# A nanobody against a Bacteroidales polyketide cyclase

This site on a Bacteroidales polyketide cyclase posed two chemical problems at once. A helical stretch rich in aromatic side chains offered a greasy surface to cover, while the loops beside it held charged and amide groups that need partners when shielded from water. All structures and outcomes here are model predictions, not experimental results.

Target sequence: MDKQIKSTICATLNCNIQTVWKVVTSLNDYSWRSDIVSISFSDKRHFTERNSDDIITHFIVRVFEPYSQYSFDLDNKNLYGTWTGYFKQVDTKTEIKFIEMISVKKWWLYPFAKWYLKKQQKQYVSDLQRKCERYE

Starting nanobody: EVQLVESGGGLVQPGGSLRLSCAASGGTFPRIVMGWFRQAPGKEREFVAAINANDGTTAYADSVKGRFTISADNSKNTAYLQMNSLKPEDTAVYYCAKIMNFGPTDWGQGTLVTVSS

Co-folded model of the target and the binder:
């Protein structure tokens, strides 16, 4: 069994839950993401992301509970795991909690993996915050 | 885009030392993990060592622990591999790579290290 690394990020977003949900779950509008080049999909349950280093990550949606929970499995040549997002409306804002649990496919990646996960989570949330402020 | 240039290879006798350099340009050096890999003739490229230039975290292959030391100089955007107590089995082309998105990318051209009497 591969060792698993868990990383969690929490934030409060200055827009309502309907907007946050739409932005996070959209496969058509990904221009707000600074970490990917494109998304390809056949349906809402199966999609791929290509990043600027030409790495393709495959996603399978496991939970799709509107305005509450979104989760998927992810897999690419370097890692595999799960992403889970929890969403809650608080007054006019949205609280989010995003949890990533991954295993690296190369043993020498393990000492660096948590640093990479946290960096990617911070970028994602920063991009999301910026997108939400453009709506509000 | 980061461009990587390796240097410092050459011919040395067993027990000798070499210091390899990997200079990075065109990007932000402290935001990446740098790695050294090597490939002997007829073999697959194998991991040697890596360093996170931000916090100094390192990893080494068992075959080089205690003999090789990886370091980084952020002011020069350069990673170094100090290779001591060299053995004939260390003979290979040494490549540096940026390690991004949990994998090596943006490989350098390689520098040949030959350990022979």
């Amino acid at each position: 069994m591969d060792k698993q690394i868990k990383s969690t990020i929490c934030a409060t977003l200055n827009c309502n839950i309907q907007t946050v949900w739409k932005v996070v779950t959209s496969l058509n509008d990904y221009s707000w993401r600074s970490d990917i080049v494109s998304i390809s999909f056949s349906d809402k349950r199966h999609f791929t992301e290509r990043n600027s280093d030409d790495i393709i990550t495959h996603f399978i949606v496991r939970v799709f509970e509107p305005y509450s929970q979104y989760s998927f499995d992810l897999d690419n040549k370097n890692l595999y795991g799960t992403w889970t997002g929890y969403f809650k409306q608080v007054d006019t804002k949205t609280e989010i909690k995003f949890i990533e649990m991954i295993s690296v496919k190369k043993w020498w990646l393990y000492p660096f993996a948590k640093w990479y996960l946290k960096k990617q989570q911070k970028q994602y949330v920063s991009d999301l915050q910026r997108k939400c402020e453009r709506y509000e | 885009e980061v461009q990587l240039v390796e240097s410092g290879g050459g011919l040395v006798q067993p027990g000798g030392s070499l210091r390899l350099s990997c200079a990075a340009s065109g990007g932000t050096f402290p935001r990446i993990v740098m790695g050294w890999f090597r490939q002997a003739p007829g073999k697959e490229r194998e991991f040697v060592a890596a360093i996170n230039a931000n916090d100094g975290t390192t990893a080494y292959a068992d075959s080089v622990k205690g003999r090789f030391t990886i370091s980084a100089d952020n002011s020069k955007n350069t990673a170094y591999l100090q290779m001591n107590s060299l053995k004939p089995e260390d003979t290979a082309v040494y490549y540096c790579a940026k390690i991004m998105n949990f994998g090596p990318t943006d490989w350098g051209q390689g520098t040949l290290v030959t350990v022979s009497s």

Numbering is sequential along each chain rather than by an antibody scheme. Every substitution was made in the binder, on the running best.

At the start, the binder's framework residues Phe37 and Phe47 rested against target Trp108, and CDR1 and CDR2 covered target Phe112 and Trp115. CDR3 set Phe102 among hydrophobic side chains and ran past target Asp53.

## The CDR3 tip and its surroundings

The first candidate combined Arg31Phe, Asn54Ser, Phe102Asn and Gly103Thr. Arg31 had made a backbone hydrogen bond to target Lys119, Asn54 had lain against Trp115, Phe102 had nestled among Leu79, Val104, Tyr116, Leu117 and their neighbours, and Gly103 had grazed Asn78 and Leu109. In this variant, the predicted interaction with the target was weakened. Thr103 reached target Ile55 and Asn78, but Phe31 made no steady contact, Ser54 only brushed Trp115, and Asn102 no longer reached Val104 or Leu117. Losing the buried ring was a plausible cost, though it was not isolated.

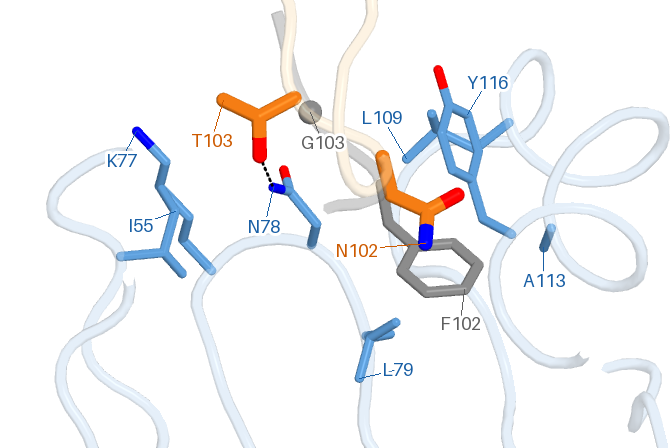
Phe102Asn and Gly103Thr near target Ile55, Asn78, Leu79 and Tyr116, with old side chains gray, new ones orange and target residues blue. Throughout, dashed lines are the polar contacts of just the one model drawn; the discussion ignores those that don't recur across predictions.

Gly103Gln alone replaced the same lightly engaged glycine. Relative to the running best, it strengthened the modelled association and was carried forward. Gln103 lay against target Ile55 and hydrogen-bonded to Asn78, while binder Phe102 gained contact with Asn78 and Leu109. Glutamine probably suited this mixed edge by offering methylenes to the isoleucine and an amide to the asparagine.

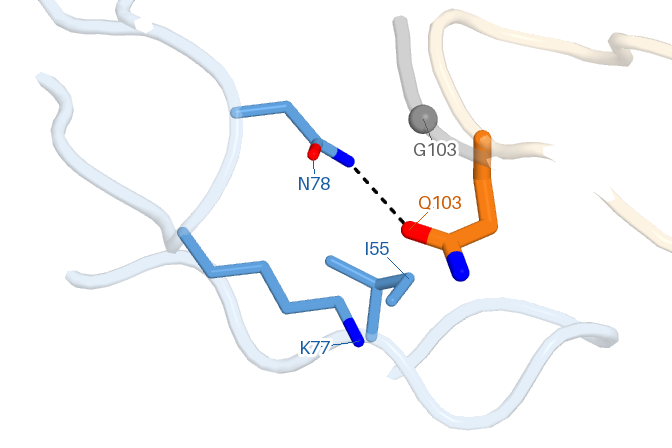
Gly103Gln beside target Ile55, Lys77 and Asn78.

## The Phe112 patch and the Asp53 edge

Ala50Thr changed a CDR2 residue whose methyl group touched target Phe112. For this variant, the interface was predicted to bind far worse. Thr50 still met Phe112, but binder Gln103 lost its hydrogen bond to Asn78. A hydroxyl or a branch close to the backbone may have fitted poorly against the ring, although the contacts hardly explained so large a drop.

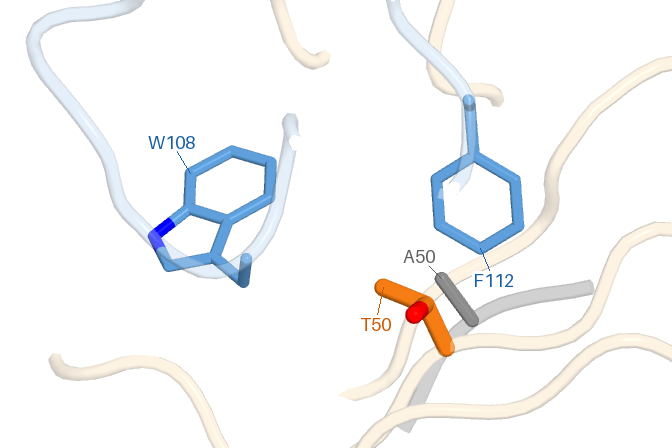
Ala50Thr with target Trp108 and Phe112.

Asn101His altered a residue that by then only skimmed target Asp53, Asn78, Tyr116 and Gln120. The variant was expected to bind about as well and was not kept. His101 hydrogen-bonded to Asp53, perhaps merely replacing a bond that the carboxylate could make with water.

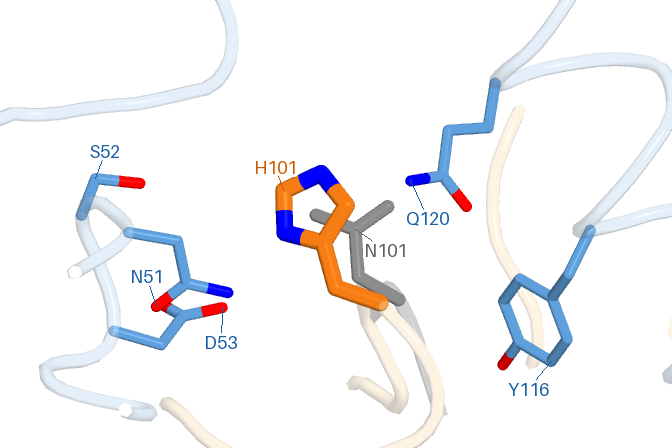
Asn101His near target Asp53, Tyr116 and Gln120.

Met100Gln replaced a side chain loosely adjoining target Asp53, Tyr116 and Lys119. With it, the binder gripped the target about the same in the model, so methionine stayed. Gln100 leaned on Asp53 and hydrogen-bonded to it, with no evident net benefit in this background.

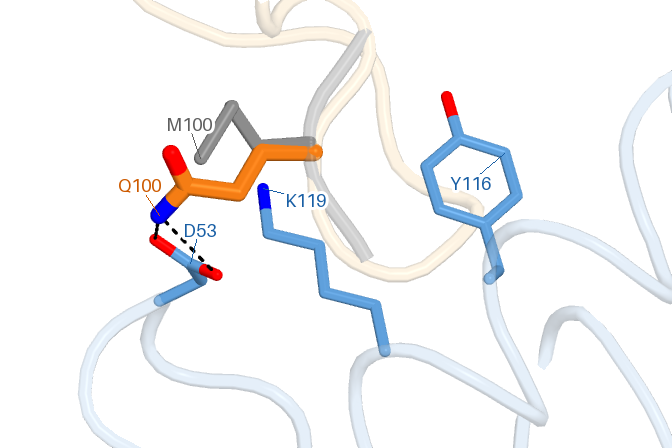
Met100Gln near target Asp53, Tyr116 and Lys119.

## The aromatic helical face

Ile99Phe enlarged a residue that touched target Trp108 and hydrogen-bonded to Tyr116 through its backbone. Carrying it, the nanobody was predicted to be a weaker binder than the running best. Both contacts survived, leaving the loss unexplained by contacts alone; the rigid ring may have been too bulky.

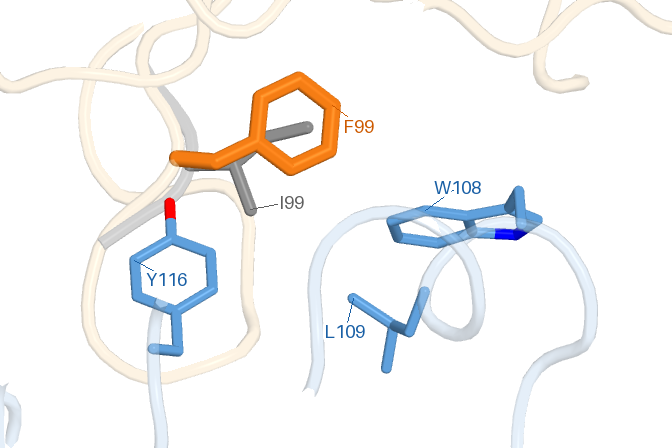
Ile99Phe among target Trp108, Leu109 and Tyr116.

Ile51Ser shrank a CDR2 residue at the fringe of target Phe112. In this variant, the computed interaction was preserved, and the running best stood. Ser51 remained just as peripheral, suggesting that this side chain contributed little to the interface.

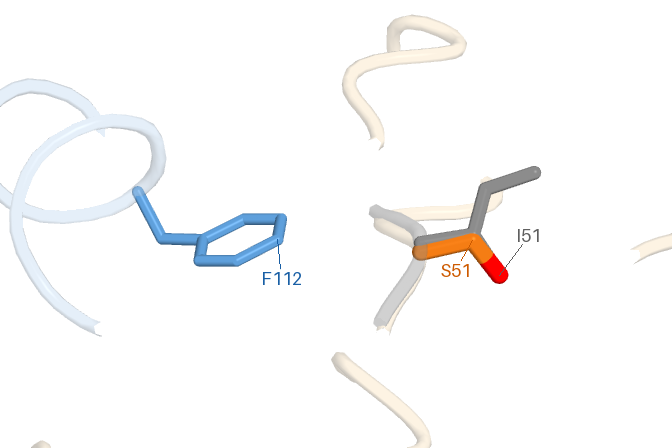
Ile51Ser near target Phe112.

The next candidate joined Arg31Val, Ala50Leu, Thr57Arg and Thr58Met. Arg31 had bonded through its backbone to target Lys119, Ala50 had touched Phe112, and Thr57 had covered Pro111 and Phe112, which Thr58 only grazed. Relative to the running best, the set greatly weakened the predicted association. Leu50 added target Trp108 and Arg57 bonded to the Pro111 backbone, but Val31 had no stable partner, binder Asn52 left Trp115, and binder Ile99 left Trp108. Disturbed aromatic packing may have outweighed the gains, with no single substitution identifiably responsible.

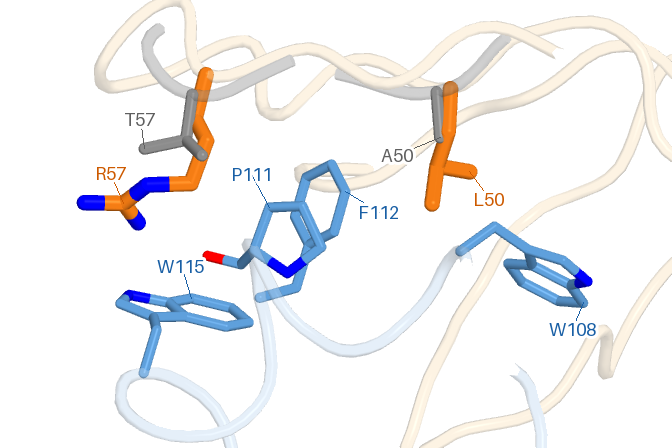
Thr57Arg and Ala50Leu with target Trp108, Pro111, Phe112 and Trp115.

## Where CDR2 and CDR3 meet the target

Asn54Leu, Ile99Val, Phe102Asp and Gln103Leu came together. Asn54 had been brushing target Trp115, Ile99 had engaged Trp108 and Tyr116, Phe102 had filled its hydrophobic pocket, and Gln103 had bridged Ile55 and Asn78. For this variant, the modelled interface bound far worse. The pose shifted: Asp102 abandoned the pocket for a salt bridge with target Lys77, Leu103 lost the Asn78 bond, and Val99 lost the Tyr116 bond. Leu54 did reach Trp115. Burying a carboxylate is costly, which could explain the rearrangement, though the other changes may have contributed.

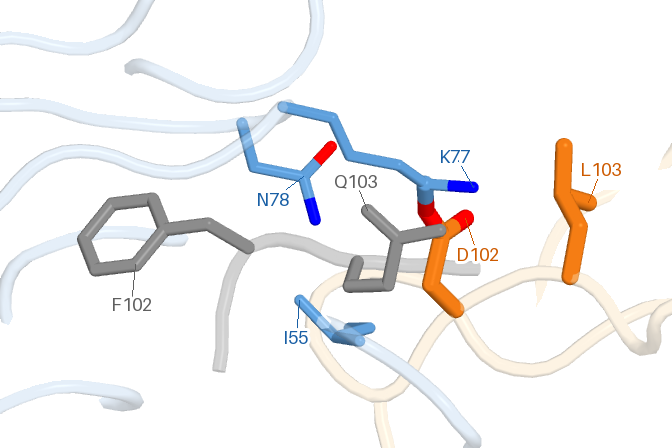
Phe102Asp and Gln103Leu near target Ile55, Lys77 and Asn78, with the old binder laid onto the new pose.

Another candidate combined Ala50Leu, Asn54Asp, Thr57Val and Thr105Lys. Ala50 and Thr57 had both met target Phe112, with Thr57 also on Pro111, while Asn54 and Thr105 only skirted Trp115 and Asp53, respectively. The variant was predicted to bind the target better and became the running best. Leu50 spanned target Trp108 and Phe112, Val57 kept the threonine's contacts without its hydroxyl, Asp54 hydrogen-bonded to Trp115, and Lys105 formed a salt bridge with Asp53. Each plausibly matched its surroundings, but the credit belonged to the set, especially as Leu50 had also appeared in a much poorer candidate.

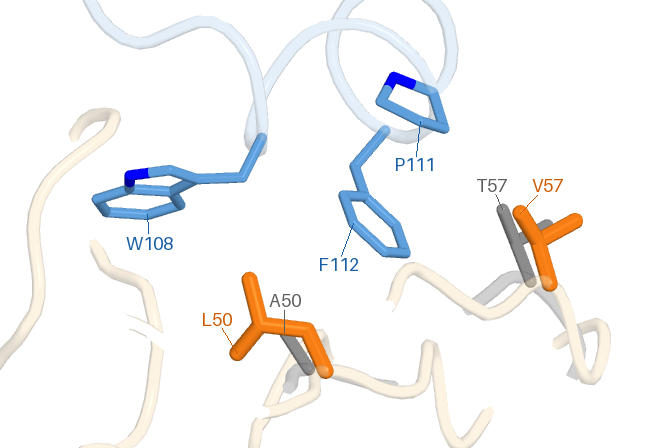
Thr57Val and Ala50Leu against target Trp108, Pro111 and Phe112.

Met100Gln was then tried in this background, where the methionine only grazed target Asp53. With it, the binder gripped the target better in the prediction, and the substitution was retained. Gln100 again hydrogen-bonded to Asp53, while binder Arg31 gained contact with Trp115 and binder Ile99 with Leu109. Since the same bond had earlier brought no gain, the benefit probably depended on context, perhaps on Lys105 sharing that carboxylate.

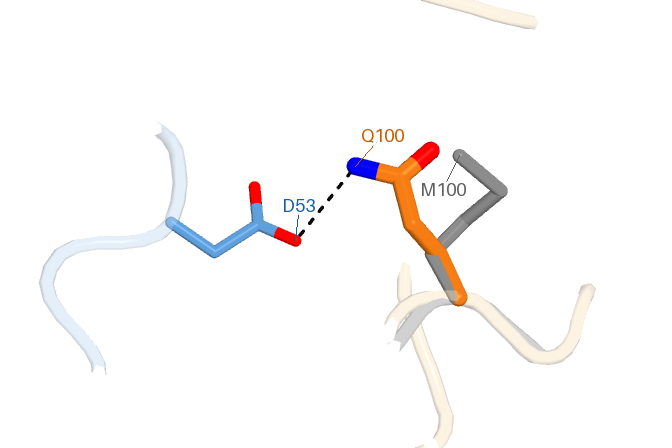
Met100Gln beside target Asp53.

## CDR1 and the neighbouring loops

Val33Ile added a carbon to a residue seated against target Phe112, Trp115 and Tyr116. Carrying it, the nanobody was probably no different a binder by prediction, and valine stayed. Ile33 kept Phe112 and Trp115, but both it and binder Ile99 lost Tyr116, which instead bonded to the backbone of binder Asn101. The extra bulk seemed to redistribute contacts without improving them.

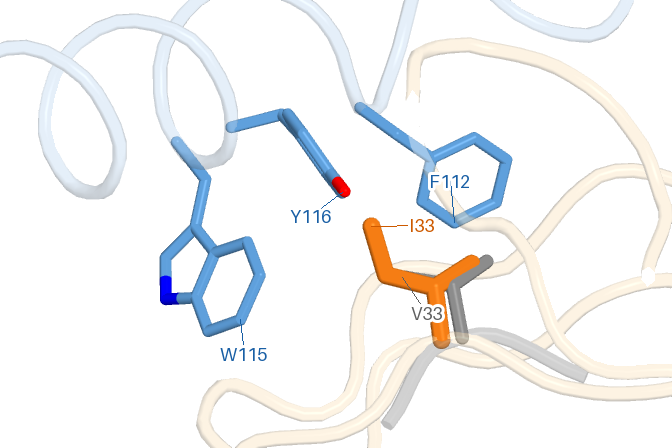
Val33Ile with target Phe112, Trp115 and Tyr116.

Val33Ile next accompanied Pro30Ser, Leu50Ala and Asp55Asn. Val33 had sat on the same aromatic rings, Pro30 had lacked a consistent contact, Leu50 had spanned target Trp108 and Phe112, and Asp55 had skimmed Trp115. In this variant, the predicted interaction was weakened. Ala50 no longer reached Trp108 and binder Gln103 lost its Asn78 bond, while the other substituted positions kept their contact patterns. This was consistent with a benefit from leucine at 50, without isolating it.

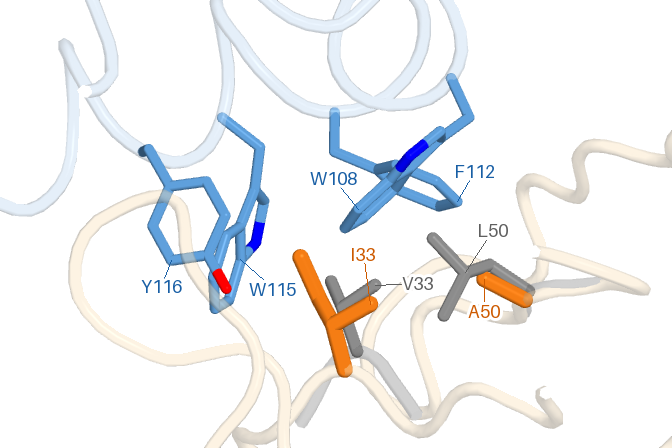
Val33Ile and Leu50Ala with target Trp108, Phe112, Trp115 and Tyr116.

## The pocket and its polar rim

Val33Ser, Asn101Leu, Phe102Leu and Lys105Arg were introduced together. Val33 had contacted the target's aromatic face, Asn101 had bonded to Asp53 and Asn78, Phe102 had occupied the pocket, and Lys105 had paired with Asp53. Relative to the running best, the combination greatly weakened the computed association. The binder could not be placed reliably, so no new contacts could be read. Trimming hydrophobic anchors while removing a polar side chain may have been too much at once.

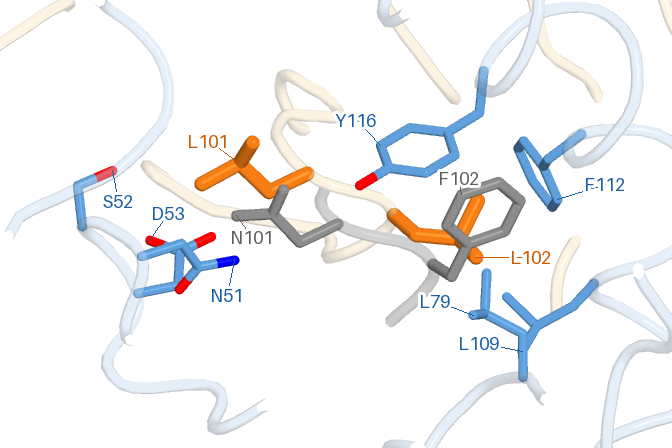
Phe102Leu and Asn101Leu with target Asp53, Leu79, Leu109 and Tyr116.

Asn101Lys replaced the asparagine that hydrogen-bonded to target Asp53 and, through its backbone, to Asn78. For this variant, the interface was predicted to bind far worse. Lys101 formed a salt bridge with Asp53 and reached target Asn51 and Ser52, yet binder Gln103 lost its Asn78 bond, and binder Arg31 and Ile99 slipped off Trp115 and Leu109. A long cation beside Lys105 may have crowded the loop, whereas histidine had been tolerated in an earlier background.

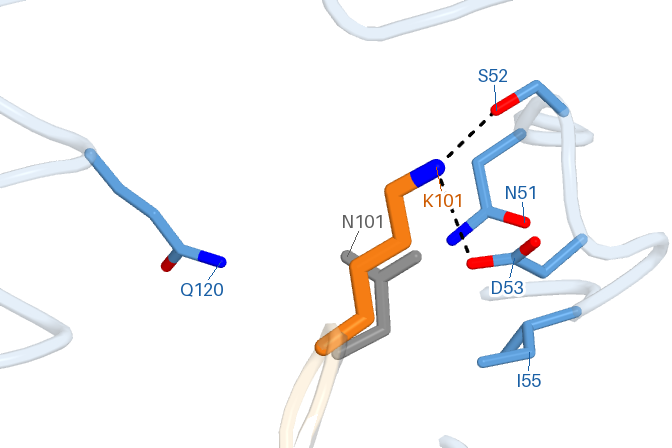
Asn101Lys near target Asn51, Ser52 and Asp53.

## What the target wants from a binder

The best design carried Ala50Leu, Asn54Asp, Thr57Val, Met100Gln, Gly103Gln and Thr105Lys. It was predicted to bind far better than the start, with a confidently modelled interface.

Final nanobody: EVQLVESGGGLVQPGGSLRLSCAASGGTFPRIVMGWFRQAPGKEREFVALINADDGVTAYADSVKGRFTISADNSKNTAYLQMNSLKPEDTAVYYCAKIQNFQPKDWGQGTLVTVSS

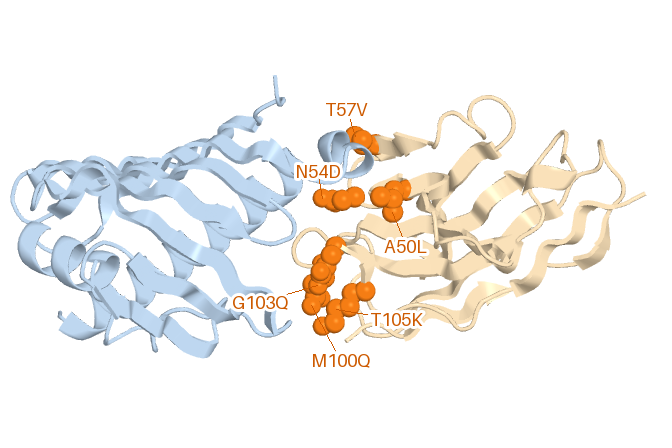
The whole final complex, with the target pale blue, the binder pale orange and side chains that differ from the start as orange spheres.

The predictions favored hydrophobic cover for target Trp108, Phe112, Trp115 and Tyr116: valine or isoleucine at binder 33, isoleucine at 99, and the unchanged Phe37 and Phe47. Leu50, Val57 and Asp54, which hydrogen-bonded to Trp115, were favored as part of a set. Binder Phe102 appeared to anchor the pocket around target Leu79 and Leu117; every candidate replacing it fared worse, though always alongside other changes.

At the polar rim, the predictions favored binder Gln103 against target Ile55 and Asn78, and neutral hydrogen-bonding side chains at 100 and 101 with a lysine at 105 around target Asp53. They disfavored threonine at 50, phenylalanine at 99 and an additional lysine at 101. A new hydrogen bond or salt bridge was not enough by itself, particularly when established contacts were lost elsewhere.